Engineer: The target is the ATP synthase F1 complex delta/epsilon subunit N-terminal domain-containing protein from the Parcubacteria group.

Target sequence: MKLTIAKIDKILFSGEAESVTVPGRAGEMTILAHHMPLITTLKEGTITVKQKEGEPVEYPLSSGFLEVGKNETVILV

Starting antibody Fv, numbered sequentially along the heavy (H:) and light (L:) chains: VH: QVQLQQSGADLVRPGASVKLSCTASGFPLIKNYMHWVKQRPEQGLEWIGRIDFKNGETKYAPKFQDKATLTADTSSNTAYLQLSSLTSEDTAVYYCGRGRGFSSWGQGTTLTVSS VL: DIVMTQSQKLMSTSVGDRVSITCKASQIVNMQVAWYQQKPGQSPKPLIYLAEFRQTGVPDRFTGSGSGTDFTLTINNVQSDDLADYFCLQQYSDPYTFGAGTKLELK

Backbone model:
């Protein structure tokens, strides 16, 4: 899936991901390709990005916003 | 606290093999990668490769693919770097590093290959 | 392989100064750059990960910044304990590659 993780002033991640795991308001959730559309707030925790190759990348998060669209997933931090 | 304890300094002859160890304490390594890095005084730091403790899968930098072999023993929390067909170019300090961020580094093992 | 270039091999400074150490990647590395400090006879010490996040226990006078291919480690209010070698590492693409390092010394 296409994933973007961004702050107001810069992009922290932009590219293809196998999955992204986020600290959703109701608990930890993992977004895969073709996930149904979703909008939710994120609480303090860790965003984990799994790519096809290499080790997962872990981003610290104090708060944020997740939007799962048809063709792209966006996390604003 | 996580600590990585590496095996002691070693002096070896050209053409031999050596097996360096890196033992973790303070946490089990089963959910982590262990990385290995070579450092020579004038040539800086070079990534050798990594091993996934979960399943034993390895990845090597191309220049080390025929030089290095990474293994792990989860029951002893120990990772190993084996270097084969030693030459003077293998004289270096070798570090292990925990996880993608190298959040913990071992103290280093000095390997000297005699001329 | 991605080349990480630290164009400044040696930087001279004074206690209390602000110093910026740069690292340039040969391609975009998606913010996946780390910074390490190494003193003679010691193993490297992690400072910054993902270009801008401080490792636990690192003083806040160390800051990381940058994007794309250009990354900077800034040391505010330099202390004598900060005199060391500093190097960057990209972790975006295998093989992981290090910069050649920048030595920070007192004037």

Analyst: All structures and binding changes here are predictions, not measurements.

Engineer: If L:Gln91→Ser is the only difference from the starting sequence, does binding stay the same?

Analyst: No, predicted binding increases, and this candidate becomes the parent sequence. Neither side chain at this CDR-L3 position holds a target contact, so the effect is probably indirect. H:Lys59 gains a salt bridge to target Glu53, L:Asn30 a backbone hydrogen bond to Tyr59, and L:Gln32 packing against Val57. H:Arg50 leaves Glu55, and L:Leu50 leaves Val57.

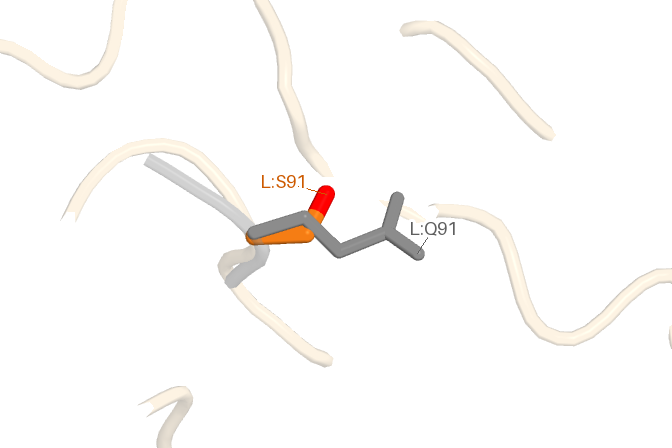
L:Gln91→Ser, old side chain gray and new orange, with no target residues (otherwise blue) near enough to draw. In every panel, a dashed line is a polar contact in that particular model; the description keeps to bonds found in a majority of the models.

Engineer: How does H:Tyr33→Leu + L:Tyr96→Val fare against the parent sequence?

Analyst: It fares worse in the prediction. Leucine in CDR-H1 still rests against target Glu55, but valine in CDR-L3 loses tyrosine's marginal contact with it, and L:Gln32 loses a hydrogen bond to Tyr59. Smaller, nonpolar side chains may suit this glutamate's surroundings less well.

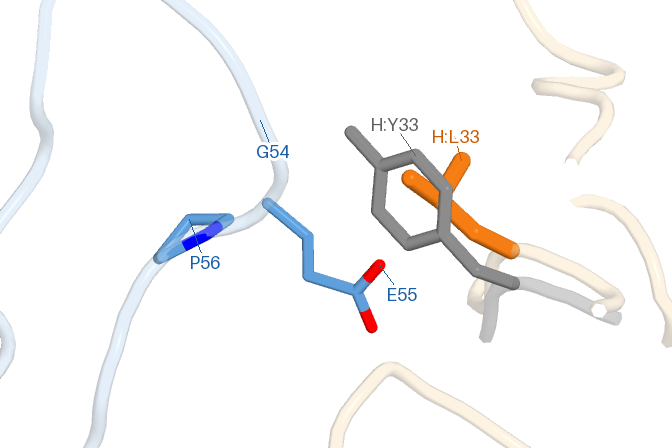
H:Tyr33→Leu with target Gly54, Glu55 and Pro56.

Engineer: Would L:Gln32→Ser + L:Tyr96→Lys be preferred for engaging the target?

Analyst: No, the parent sequence is predicted to bind far better. Glutamine in CDR-L1 lies against target Val57 and hydrogen-bonds to Tyr59; serine, probably too short, does neither. The lysine finds no lasting partner despite Glu55's opposite charge, and L:Asn30's bond to Tyr59 also goes.

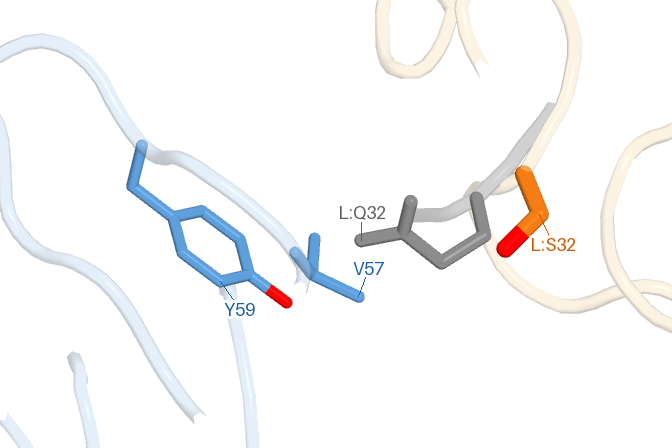
L:Gln32→Ser with target Val57 and Tyr59.

Engineer: Is H:Gly99→Tyr + L:Tyr96→Glu predicted to be an improvement?

Analyst: No, a step backward. Both original residues graze target Glu55, and neither replacement keeps a steady contact. A ring may fit poorly at this CDR-H3 glycine, or the new carboxylate may be unwelcome near Glu55; the pair cannot separate these explanations.

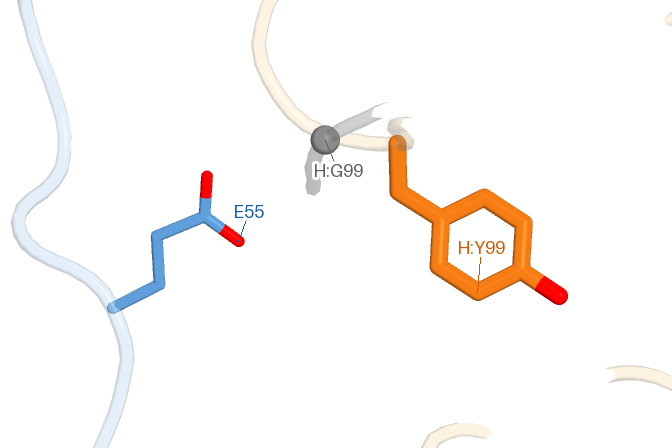
H:Gly99→Tyr with target Glu55.

Engineer: Consider L:Asn30→Arg + L:Tyr92→His. Does it raise, lower or preserve binding?

Analyst: It lowers predicted binding. Asparagine in CDR-L1 sits against target Phe13 and hydrogen-bonds to Ser14's backbone and, through its own backbone, to Tyr59. Arginine only brushes Ser14, while histidine in CDR-L3 loses tyrosine's faint contacts with Phe13, Ser14 and Gln51. A short amide seems well matched to these strands.

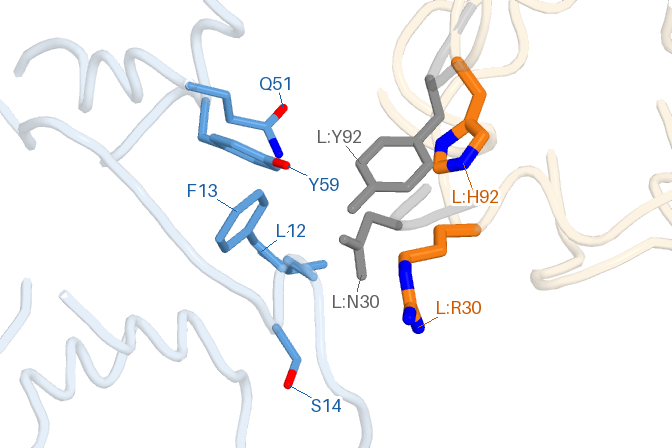
L:Asn30→Arg + L:Tyr92→His with target Leu12, Phe13, Ser14, Gln51 and Tyr59.

Engineer: Compared with the parent sequence, does H:Gly99→Ile + L:Glu52→Phe improve binding?

Analyst: No, computed binding declines. Glutamate in CDR-L2 forms salt bridges with target Lys7 and Lys10; phenylalanine packs against Lys10 and Leu12 but cannot pair charges. Isoleucine loses glycine's slight contact with Glu55, and neighboring H:Arg100 loses a backbone hydrogen bond there. Either mutation could be responsible.

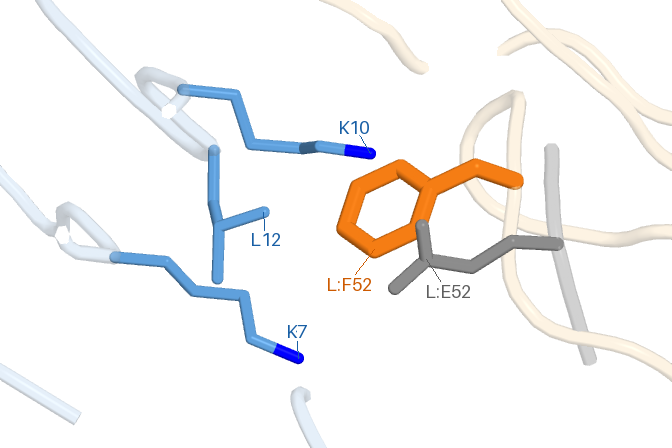
L:Glu52→Phe with target Lys7, Lys10 and Leu12.

Engineer: With H:Tyr33→His + H:Arg100→Tyr as the only differences, does binding stay the same?

Analyst: No, predicted binding falls sharply. Histidine keeps the packing against target Glu55. Arginine in CDR-H3, however, hydrogen-bonds to Glu55 and lies against both it and Val57, and tyrosine retains only Val57. L:Asn30 and L:Gln32 also lose their bonds to Tyr59. Losing arginine's hold on Glu55 plausibly contributes.

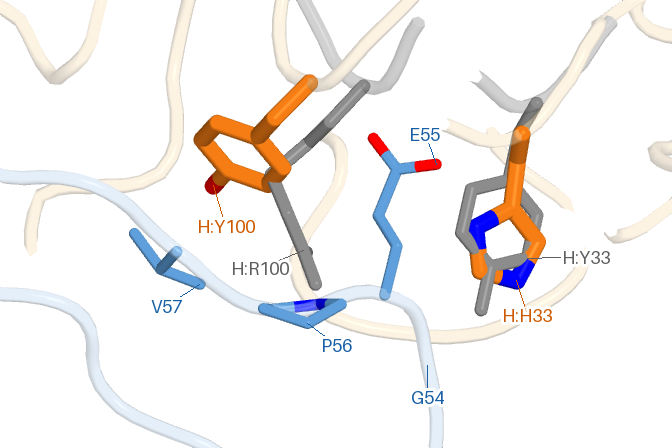
H:Tyr33→His + H:Arg100→Tyr with target Gly54, Glu55, Pro56 and Val57.

Engineer: How does H:Glu57→Lys fare?

Analyst: It is predicted to fare worse. Neither residue at this CDR-H2 position steadily touches the target, yet H:Lys59's salt bridge to Glu53 disappears, as do the bonds from L:Asn30 and L:Gln32 to Tyr59. The charge reversal may disturb nearby H:Lys59, though the contacts don't establish that.

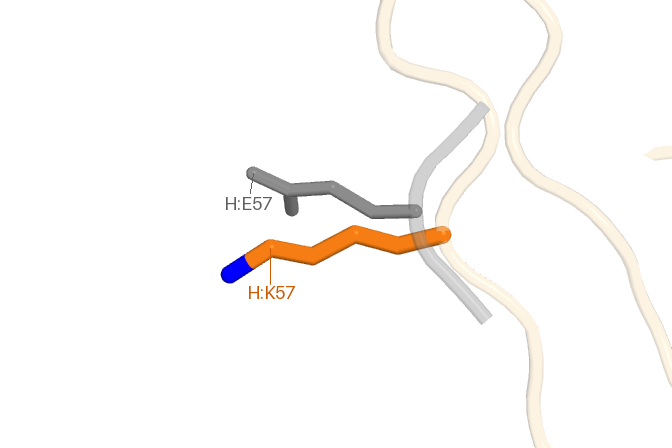
H:Glu57→Lys, with no target residue near enough to draw.

Engineer: Would H:Asp52→Lys + L:Gln32→Leu be preferred over the parent sequence?

Analyst: Yes, it is predicted to bind better and becomes the parent sequence. Leucine gives up the hydrogen bond to target Tyr59 but keeps the packing against Val57, a natural partner for a hydrophobic side chain. Position 52 in CDR-H2 has no steady contact before or after. Neither mutation can be credited alone.

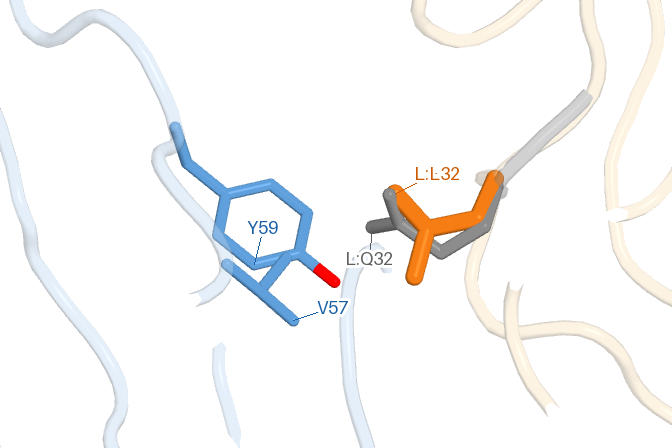
L:Gln32→Leu with target Val57 and Tyr59.

Engineer: Is H:Tyr33→Trp + L:Asn30→Tyr expected to be an improvement?

Analyst: No, a setback. Tryptophan trades a hydrogen bond to target Gly54's backbone for packing against that residue, and stays on Glu55. The new tyrosine lies against Ile11 and Ser14 but forfeits asparagine's Phe13 contact and hydrogen bonds to Ser14 and Tyr59. As with arginine, extra bulk seems a poor substitute.

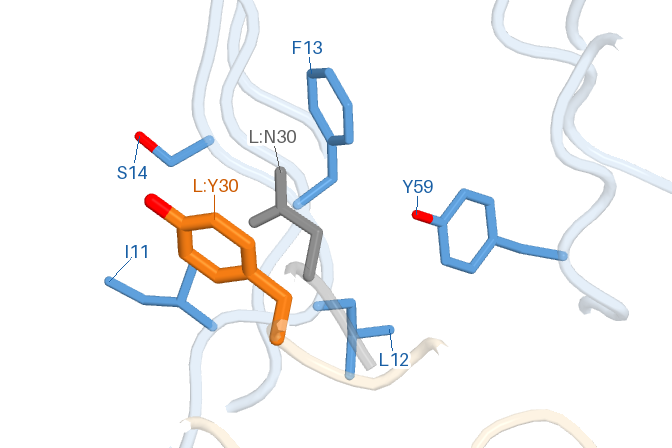
L:Asn30→Tyr with target Ile11, Leu12, Phe13, Ser14 and Tyr59.

Engineer: Consider H:Tyr33→Trp + L:Phe53→Tyr. What happens to binding?

Analyst: Predicted binding is roughly preserved, and the parent sequence stays. Tryptophan again covers target Gly54 and Glu55, and either ring in CDR-L2 rests on Pro60. Both swaps appear tolerated, which points toward L:Asn30→Tyr as the previous candidate's problem.

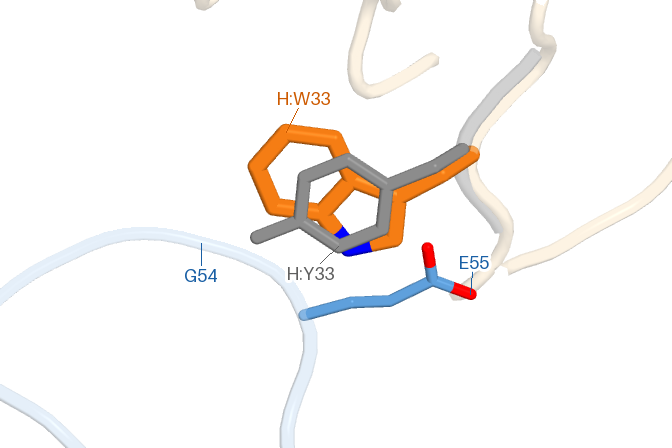
H:Tyr33→Trp with target Gly54 and Glu55.

Engineer: Does H:Tyr33→Trp + H:Phe53→Ala improve binding?

Analyst: Yes, modelled binding improves, making this the parent sequence. Tryptophan makes the same exchange at target Gly54, and L:Leu50 gains packing against Pro60. Neither phenylalanine nor alanine in CDR-H2 holds a target contact. The smaller residue might give tryptophan room, but the contacts leave the gain largely unexplained.

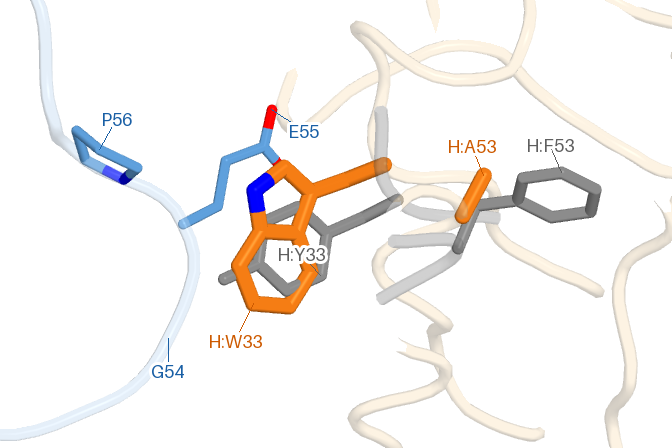
H:Tyr33→Trp + H:Phe53→Ala with target Gly54, Glu55 and Pro56.

Engineer: If H:Arg100→Asn is the only difference, does binding stay the same?

Analyst: No, predicted binding decreases. Asparagine still packs against target Glu55 and bonds to it through its own backbone, but its side-chain hydrogen bond goes to Pro56's backbone, where arginine's goes to Glu55's. Arginine's reach, or its positive charge beside this acidic loop, probably matters.

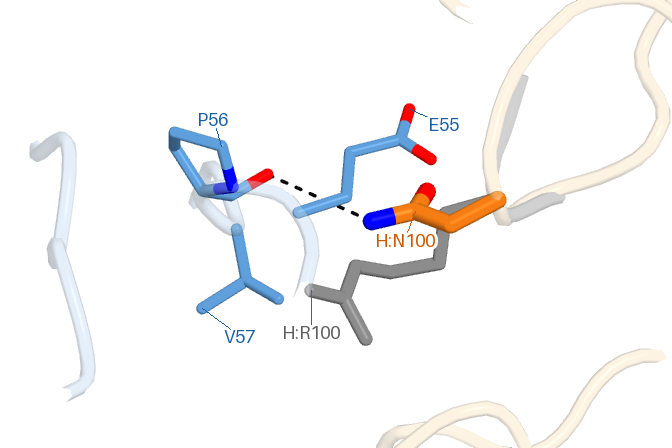
H:Arg100→Asn with target Glu55, Pro56 and Val57.

Engineer: How does L:Leu32→Phe + L:Leu50→Tyr fare?

Analyst: Far worse, by prediction. Phenylalanine stays against target Val57, but position 50 in CDR-L2 shifts from Tyr59 and Pro60 to Val57 and Glu58. L:Asn30 loses its hold on Phe13, Ser14 and Tyr59. Two larger rings may crowd this strand and displace CDR-L1.

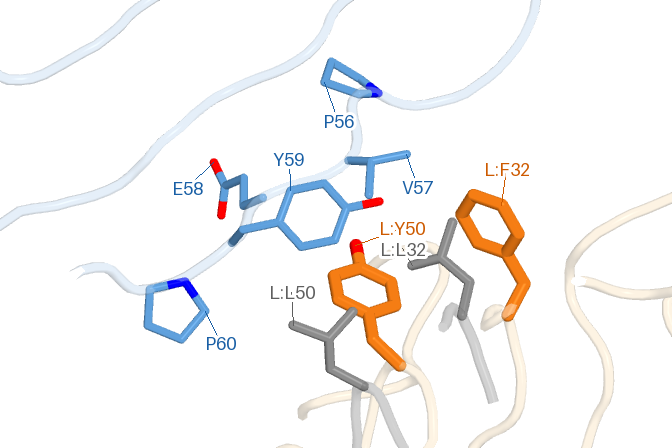
L:Leu32→Phe + L:Leu50→Tyr with target Pro56, Val57, Glu58, Tyr59 and Pro60.

Engineer: Would H:Arg100→His + L:Leu50→Trp be preferred?

Analyst: No, the parent sequence is predicted to bind better. Histidine adds contact with target Val57 but lacks arginine's bond to Glu55's backbone. Tryptophan spreads across Val57, Glu58 and Tyr59 and bonds to Glu58's backbone, yet leaves Pro60, while L:Asn30 loses its bond to Tyr59. The added contacts apparently don't compensate.

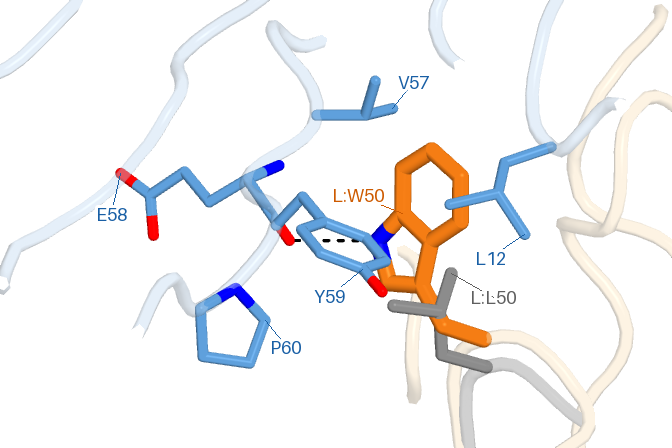
L:Leu50→Trp with target Leu12, Val57, Glu58, Tyr59 and Pro60.

Engineer: Which design is best overall?

Analyst: The one carrying H:Tyr33→Trp + H:Asp52→Lys + H:Phe53→Ala + L:Gln32→Leu + L:Gln91→Ser. It is predicted to bind far better than the start, with a confidently modelled interface.

Its sequence: VH: QVQLQQSGADLVRPGASVKLSCTASGFPLIKNWMHWVKQRPEQGLEWIGRIKAKNGETKYAPKFQDKATLTADTSSNTAYLQLSSLTSEDTAVYYCGRGRGFSSWGQGTTLTVSS VL: DIVMTQSQKLMSTSVGDRVSITCKASQIVNMLVAWYQQKPGQSPKPLIYLAEFRQTGVPDRFTGSGSGTDFTLTINNVQSDDLADYFCLQSYSDPYTFGAGTKLELK

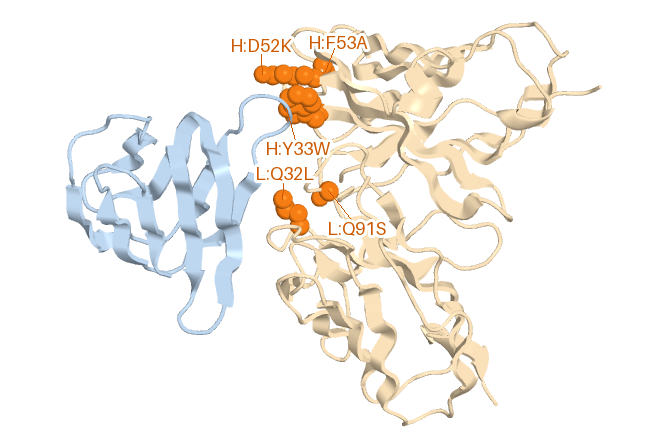
The final complex, target pale blue and binder pale orange, with side chains that differ from the start as orange spheres.

Engineer: What does this target want from a binder?

Analyst: The predictions favor surrounding the target's Glu55 loop with a large aromatic at H:33, a hydrogen bond from H:His35, and the long, positive H:Arg100. On the strands, they favor compact L:Asn30 bonding to Ser14 and Tyr59, with moderately sized hydrophobic residues nearby: L:Leu32 on Val57, L:Leu50 on Tyr59 and Pro60, and L:Met31 on Lys10 and Leu12. They also keep an aromatic at L:53 over Pro60 and acidic L:Glu52 opposite Lys10. Positions without steady contact matter too, as serine at L:91 shows.

They disfavor lysine at H:57 and asparagine at H:100. Judging only from paired mutations, they also discourage bulk at H:99 and L:30, rings at L:32, L:50 and H:100, serine at L:32, and replacing L:Tyr96 or L:Glu52.